The target is a DUF1330 domain-containing protein from Pseudomonadota. The site is a largely hydrophobic patch where a helix meets neighbouring strands, with charged side chains on the helix.

Target sequence: MTTPAGKPAHAIVTMTITSPDSLAQYREKAADALSRHGGSVLQASATLDLLEGGPDLPTMAAVLSFPRREDALAWIEDPELAPVHALRRGSGHSTIVLL

Starting binder, a 94-residue minibinder: MSRKERLERHYSRKLKKLERRLRRLERMVEASRDLDAIERELFEVKLHLYIALFKIDLYPEIEDPDIFETAARLDRRLKRADRRFKEARRRAEQ

Co-folded model of the target and the binder:
């Protein structure tokens, strides 16, 4: 019996940066942390237009892609990545929503 | 033009703009005339540089070694300006 290939899962990230120095540390590790679970960045921007709602824009936003939803969960829950996630949280405020 | 070429061109231009802004910041720090203005500009230059470096690291299509060499050079200059600013702030508090 063959299992259908999983559909890519996407996550929406916003980040508001209050510590650029902490962001500098996070950036050194972020790409490797994502790739460890097959994740990648589809798009990221720090030039954002508010189309609806108000008034607080994040500093940046990104769309992440994972091969499967389970990979995104593994990424956020990986105990070996906890220090990397702590660096991200130390850089300011972030929201990650898995679609 | 390919996605790789567009990204490399974009970030090459962005780093050049950041270098000009950093040069102005370096002059502000040397003059030490308005420490609050220097602090605000330092925050902005750090923010824009580290966002740019973050995105460069996230896009595997960016492979141009000159981009990475420029990025590393700007990072070192910014860290030096930061240290000089902190020294100037300490002197002003004595």

The binder lays its second helix across the site, with the target's helical residues P20 to A31 on one side and strand residues such as I17, V41, A44 and M60 on the other. All structures and binding outcomes here are computational predictions, not measurements. Each round makes one or more swaps in the running best, initially the starting binder.

My guess from the prediction is that the first swap, Y50->I, weakens binding. On the binder's second helix, Y50 rests against the target's P20, L23 and A24. Isoleucine trades P20 for R27, and farther along, binder residues 54, 58 and 59 lose contacts. The broad ring may help seat the whole helix, and it stays.

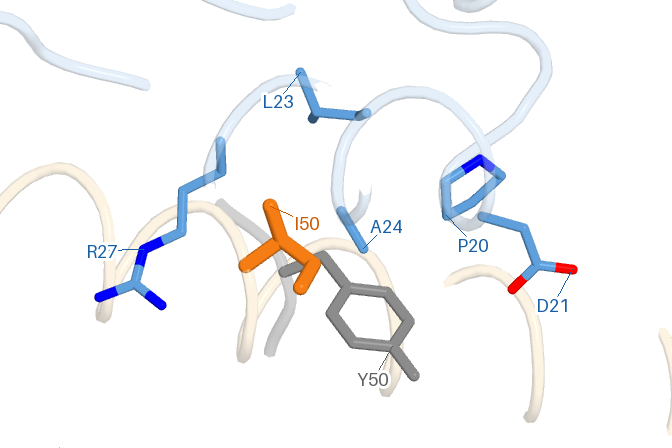
Y50->I beside target P20, L23, A24 and R27, with the old side chain gray, the new one orange and target residues blue. These views use one predicted model apiece and draw its polar contacts as dashes; the discussion ignores those that don't recur across predictions.

Introduce R3->K and what you get is no real shift in predicted binding. R3, on the binder's first helix, only grazes the target's L42, and lysine finds no lasting contact. There seems to be little to lose here, and the running best keeps its arginine.

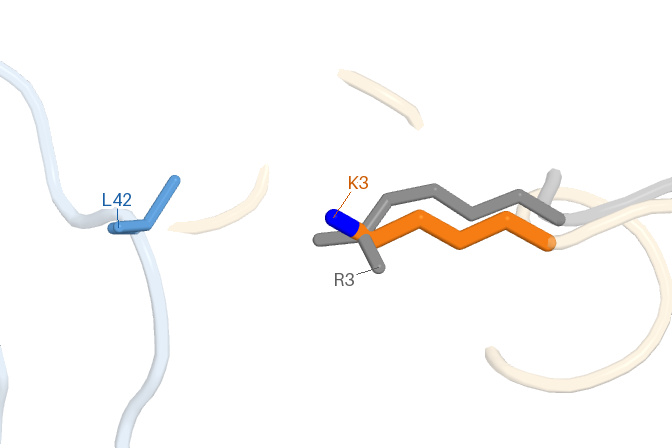
R3->K near target L42.

The binder is altered by F43->L/Y59->L, and its modelled grip loosens. Leucine 43 still meets the target's P20, but in the loop after the second helix, leucine 59 cannot make tyrosine's hydrogen bond to the backbone of target A44. Binder Y50 also slips off target L23. I cannot divide the cost between the swaps, and neither is kept.

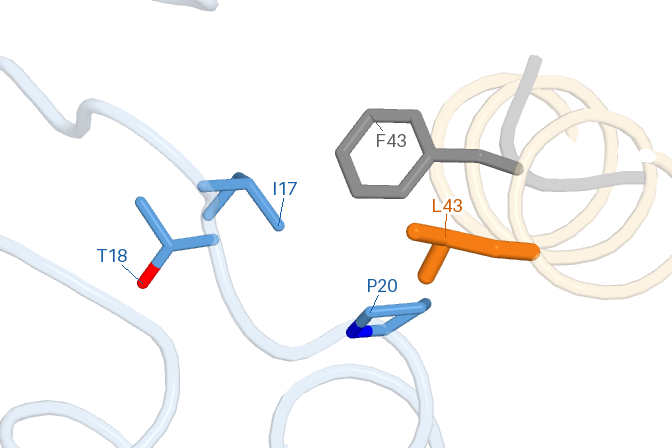
F43->L with target I17, T18 and P20.

I expect Y50->I/L58->E to weaken binding severely. Binder L58 normally sits against the target's A31 and V41, a nonpolar setting likely to suit a carboxylate poorly. That could explain why the pair fares worse than Y50->I alone, but the variant has no reliable placement to inspect, and it is dropped.

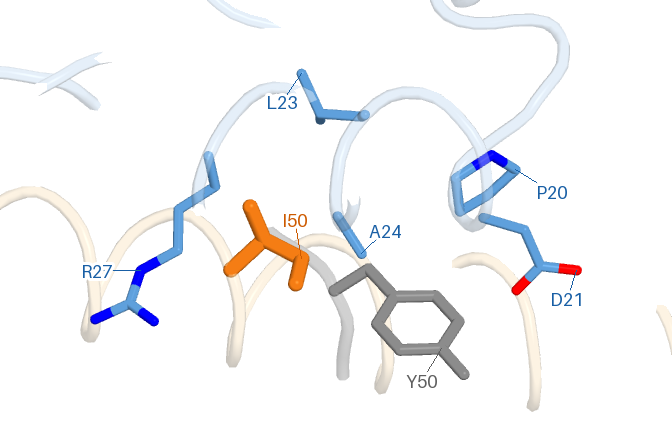
The Y50->I half of the pair, with target P20, L23, A24 and R27.

Introduce Y50->I/L53->E and you get a steep decline in computed binding. Binder L53 leans on the target's R27, and glutamate keeps that contact while adding a salt bridge. However, the binder shifts: its L47 leaves target I17 for A46, and its F54 loses target L23 and Y26. The new charge pair apparently cannot make up for the disturbed packing, so the starting design stands.

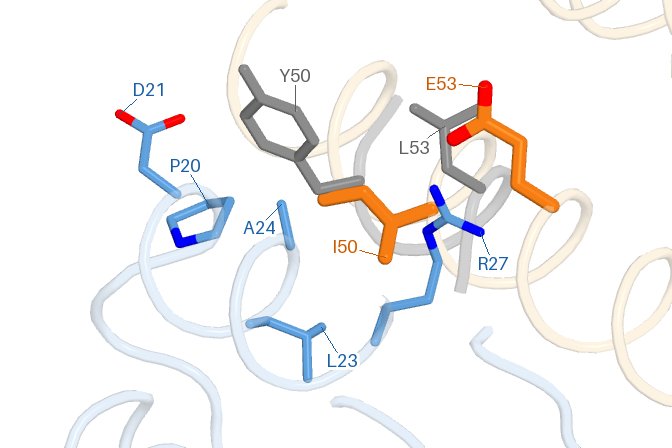
Y50->I/L53->E against target P20, L23, A24 and R27.

With Y50->F/F54->W, the binder's predicted grip is greatly loosened. F54 is at the heart of the interface, among the target's L23, Y26, R27, A30 and M60. Tryptophan may be too large there, or the hydroxyl of binder Y50 may matter. Without a dependable model of the complex or separate swaps I cannot tell, and both original rings remain.

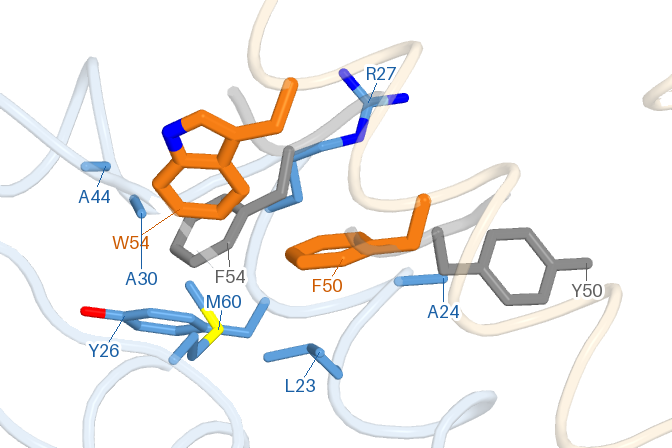
Y50->F/F54->W among target L23, A24, Y26, R27, A30 and M60.

My reading of the prediction is that L47->T/D57->F weakens binding sharply. Threonine shortens the binder side chain that covers target I17, while phenylalanine removes the charge that pairs with target R27. Either loss could matter, but the variant settles into no convincing position, and it is discarded.

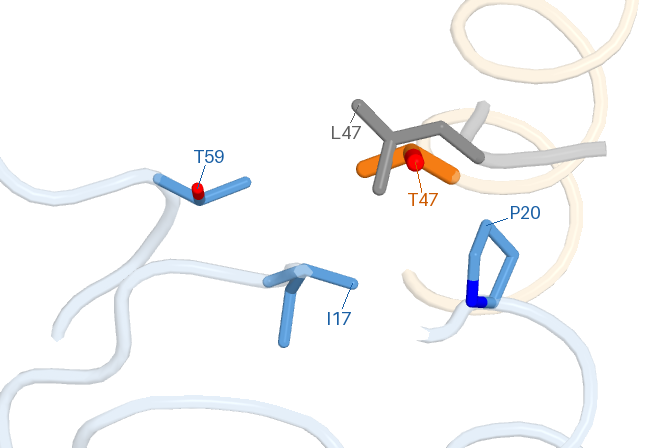
L47->T near target I17, P20 and T59.

Make the swap I51->V and computed binding hardly moves. On the binder's second helix, isoleucine touches the target's A46, whereas the smaller valine touches M60. This looks like an even exchange of hydrophobic contacts, and the running best is unchanged.

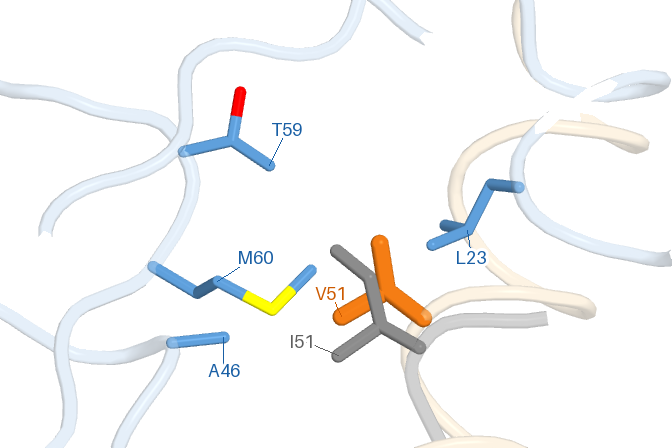
I51->V with target L23, A46, T59 and M60.

The binder next takes L47->Q, which loosens its predicted hold. Glutamine stays against target I17 and even adds a hydrogen bond to its backbone. Meanwhile, binder Y50 loses target L23, and binder I51 moves from target A46 to T59. The bond may not repay the cost of taking an amide out of water, and leucine is retained.

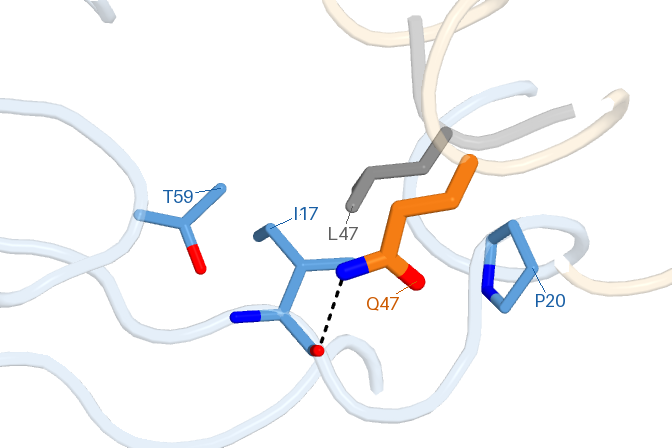
L47->Q beside target I17, P20 and T59.

I expect I51->L to strengthen binding. Where isoleucine meets the target's A46, leucine reaches L23, T59 and M60, spanning the helix and strand sides of the site. Binder F54 also gains target M15. The two side chains are the same size, so moving the branch away from the backbone probably gives a better fit. This becomes the running best.

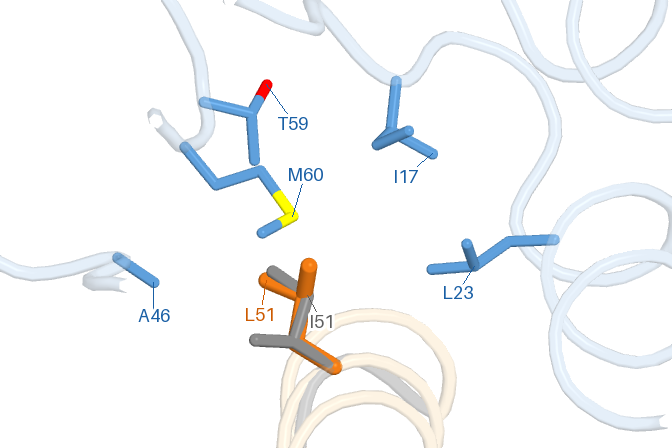
I51->L among target I17, L23, A46, T59 and M60.

Introduce K55->W into that design and you get a decline in predicted binding. Lysine, late in the second helix, touches target A44, and tryptophan adds V41, M60 and A62. Despite further gains nearby, binder L51 loses target T59, and F54 loses target M15 and L23. The bulky ring seems to make its contacts at its neighbours' expense, and it is not kept.

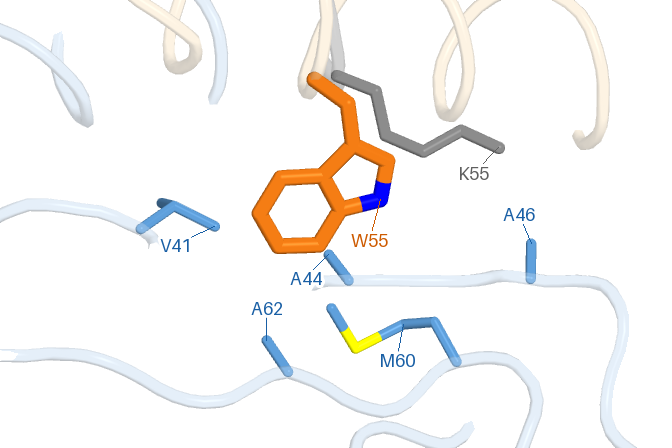
K55->W against target V41, A44, M60 and A62.

The binder is altered by R3->K/L53->D, leaving its modelled grip much looser. Lysine 3 again has no stable partner. Aspartate 53 forms a salt bridge with target R27, while binder F54 loses target M15. Since R3->K was neutral earlier, I suspect the aspartate, which favors helices less than leucine and offers less nonpolar surface. Both swaps are dropped.

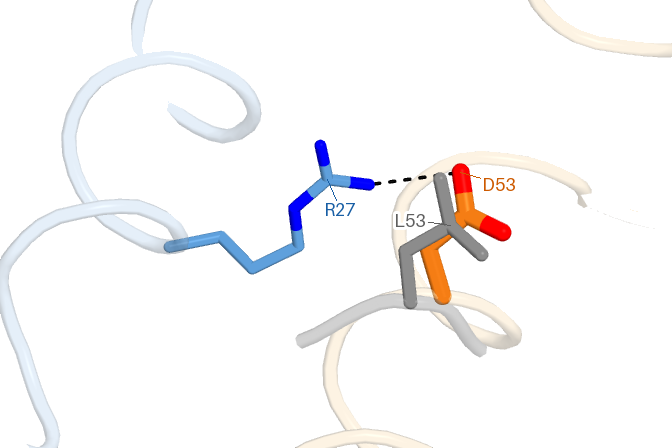
L53->D beside target R27.

My guess from the modelling is that D57->L weakens binding drastically. Near the end of the second helix, D57 forms a salt bridge with target R27. Leucine cannot, and the binder no longer docks with any certainty. Because this swap comes alone, it suggests that the acid is an important anchor, and D57 stays.

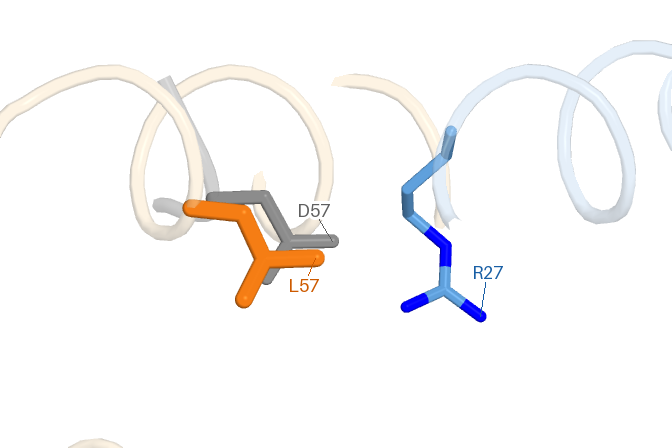
D57->L beside target R27.

Put in L47->W and the result is a large fall in predicted binding. Leucine fits against target I17, whereas the tryptophan variant yields no trustworthy complex. The indole may simply need more room than this spot offers. The running best is unchanged.

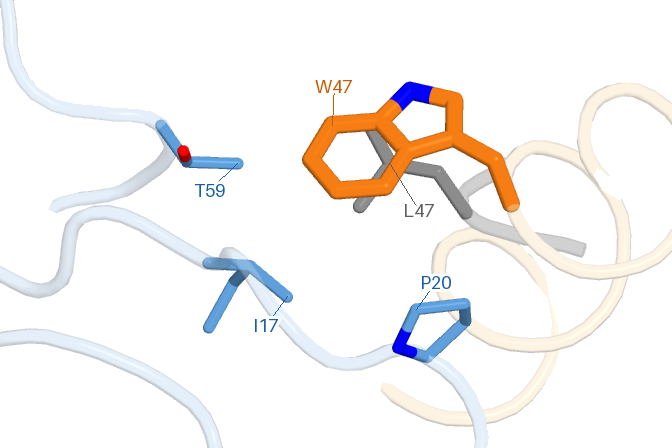
L47->W with target I17, P20 and T59.

Changing the binder by L53->Q loosens its computed grip. Glutamine still lies against target R27, and binder L47 gains target T59, but F54 loses target M15. Leucine perhaps covers the arginine's hydrocarbon stem better than a polar side chain does, which would also fit the pairs containing glutamate or aspartate here. L53 is retained.

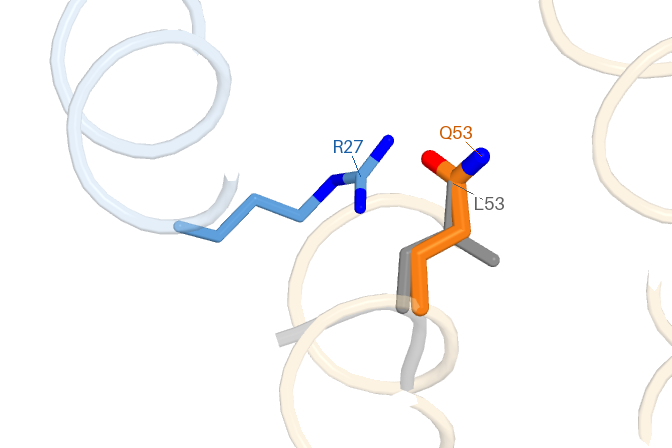
L53->Q against target R27.

I expect L51->V/F54->R to weaken binding greatly. Together, binder L51 and F54 cover the hydrophobic centre around the target's M15, L23 and M60. Shrinking one and charging the other plausibly spoils that fit, though no reliable bound structure emerges to show how. Neither swap goes forward.

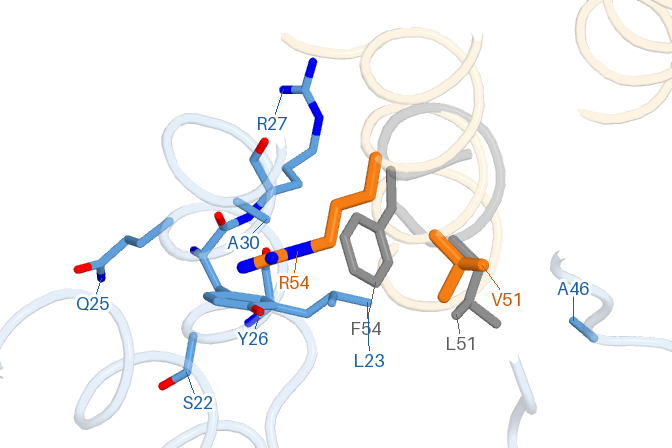
L51->V/F54->R laid onto the earlier design's pose, with target L23, Y26, R27, A30 and A46.

Introduce L47->I and what you get is a decline in modelled binding. Isoleucine keeps target I17 and adds P20, while binder F54 loses target M15. These contacts do not clearly explain the result, but alongside glutamine and tryptophan it suggests that this position prefers leucine's particular shape. L47 remains.

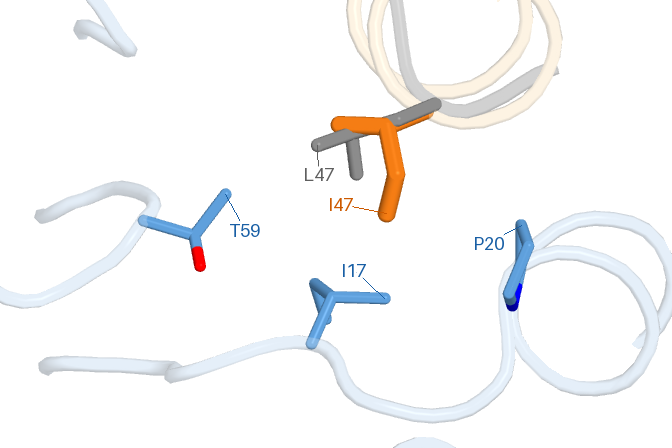
L47->I near target I17, P20 and T59.

The binder is altered by K55->L/Y59->F, and its predicted grip tightens. Residue 55 moves from target A44 to S45, and residue 59 exchanges its hydrogen bond for packing against target V41 and A44. Elsewhere, binder R3 hydrogen-bonds to the backbone of target L42. Target R27 gains a hydrogen bond from the backbone of binder L53 and packing from D57, although F54 loses target M60. Nonpolar cover over the strands may help, but the credit belongs to the pair, which enters the running best.

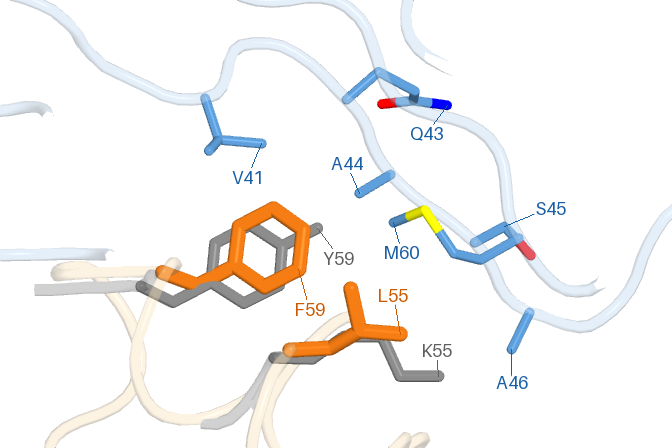
K55->L/Y59->F over target V41, A44, S45 and M60.

My reading of the prediction is that L49->I/D75->E strengthens binding. Position 49, on the second helix, has no persistent target contact before or after. On the third helix, D75 only brushes target R27, whereas the longer glutamate forms a salt bridge with it. Binder R3 also gains a hydrogen bond to the backbone of target V41. The extra reach is a tempting explanation, but I cannot exclude an indirect effect of I49. Both swaps are kept.

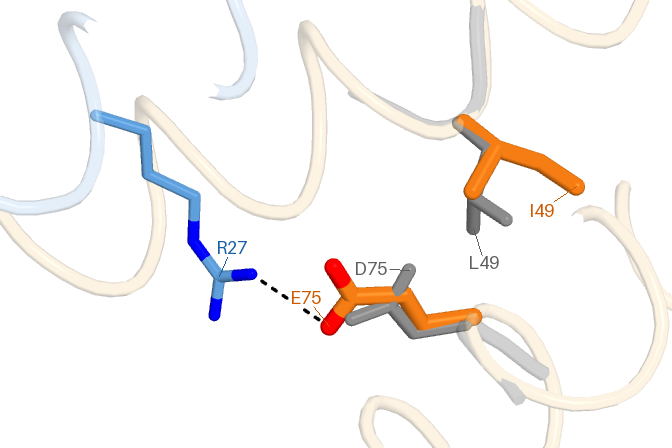
L49->I/D75->E with target R27.

The overall best design carries L49->I/I51->L/K55->L/Y59->F/D75->E. It is predicted to bind far better than the start, with a confidently modelled interface.

Final sequence: MSRKERLERHYSRKLKKLERRLRRLERMVEASRDLDAIERELFEVKLHIYLALFLIDLFPEIEDPDIFETAARLERRLKRADRRFKEARRRAEQ

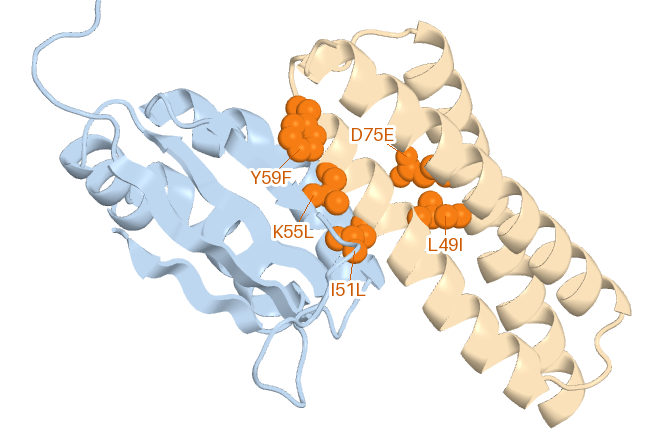
The whole final complex, with the target pale blue, the binder pale orange and side chains that differ from the start as orange spheres.

For this target, the predictions favor a helix with a closely fitted hydrophobic face. At its centre, binder L51 and F54 cover the target's M15, L23, Y26 and M60, with leucine preferred to isoleucine or valine at 51. Binder L47 covers target I17, Y50 lies over target P20 and A24, and F43 and K46 flank P20, the lysine also pairing with target D21. At the other end, binder L58 and F59 meet target V41, with F59 favored in combination with L55, while R3 reaches the strand's backbone. Target R27 is best served by leucine at binder position 53 and acids at 57 and 75, the evidence being clearest for D57.

The predictions argue against tryptophan at 47 or 55, polar replacements at 47 or 53, isoleucine at 47 or 50, and removing the charge at 57. Replacing F54 or charging position 58 also looks unfavorable, though those swaps come only in pairs. An added contact, hydrogen bond or salt bridge is not enough by itself: the favored designs keep hydrophobic side chains of the right shape in the centre and an acid within reach of the target's arginine.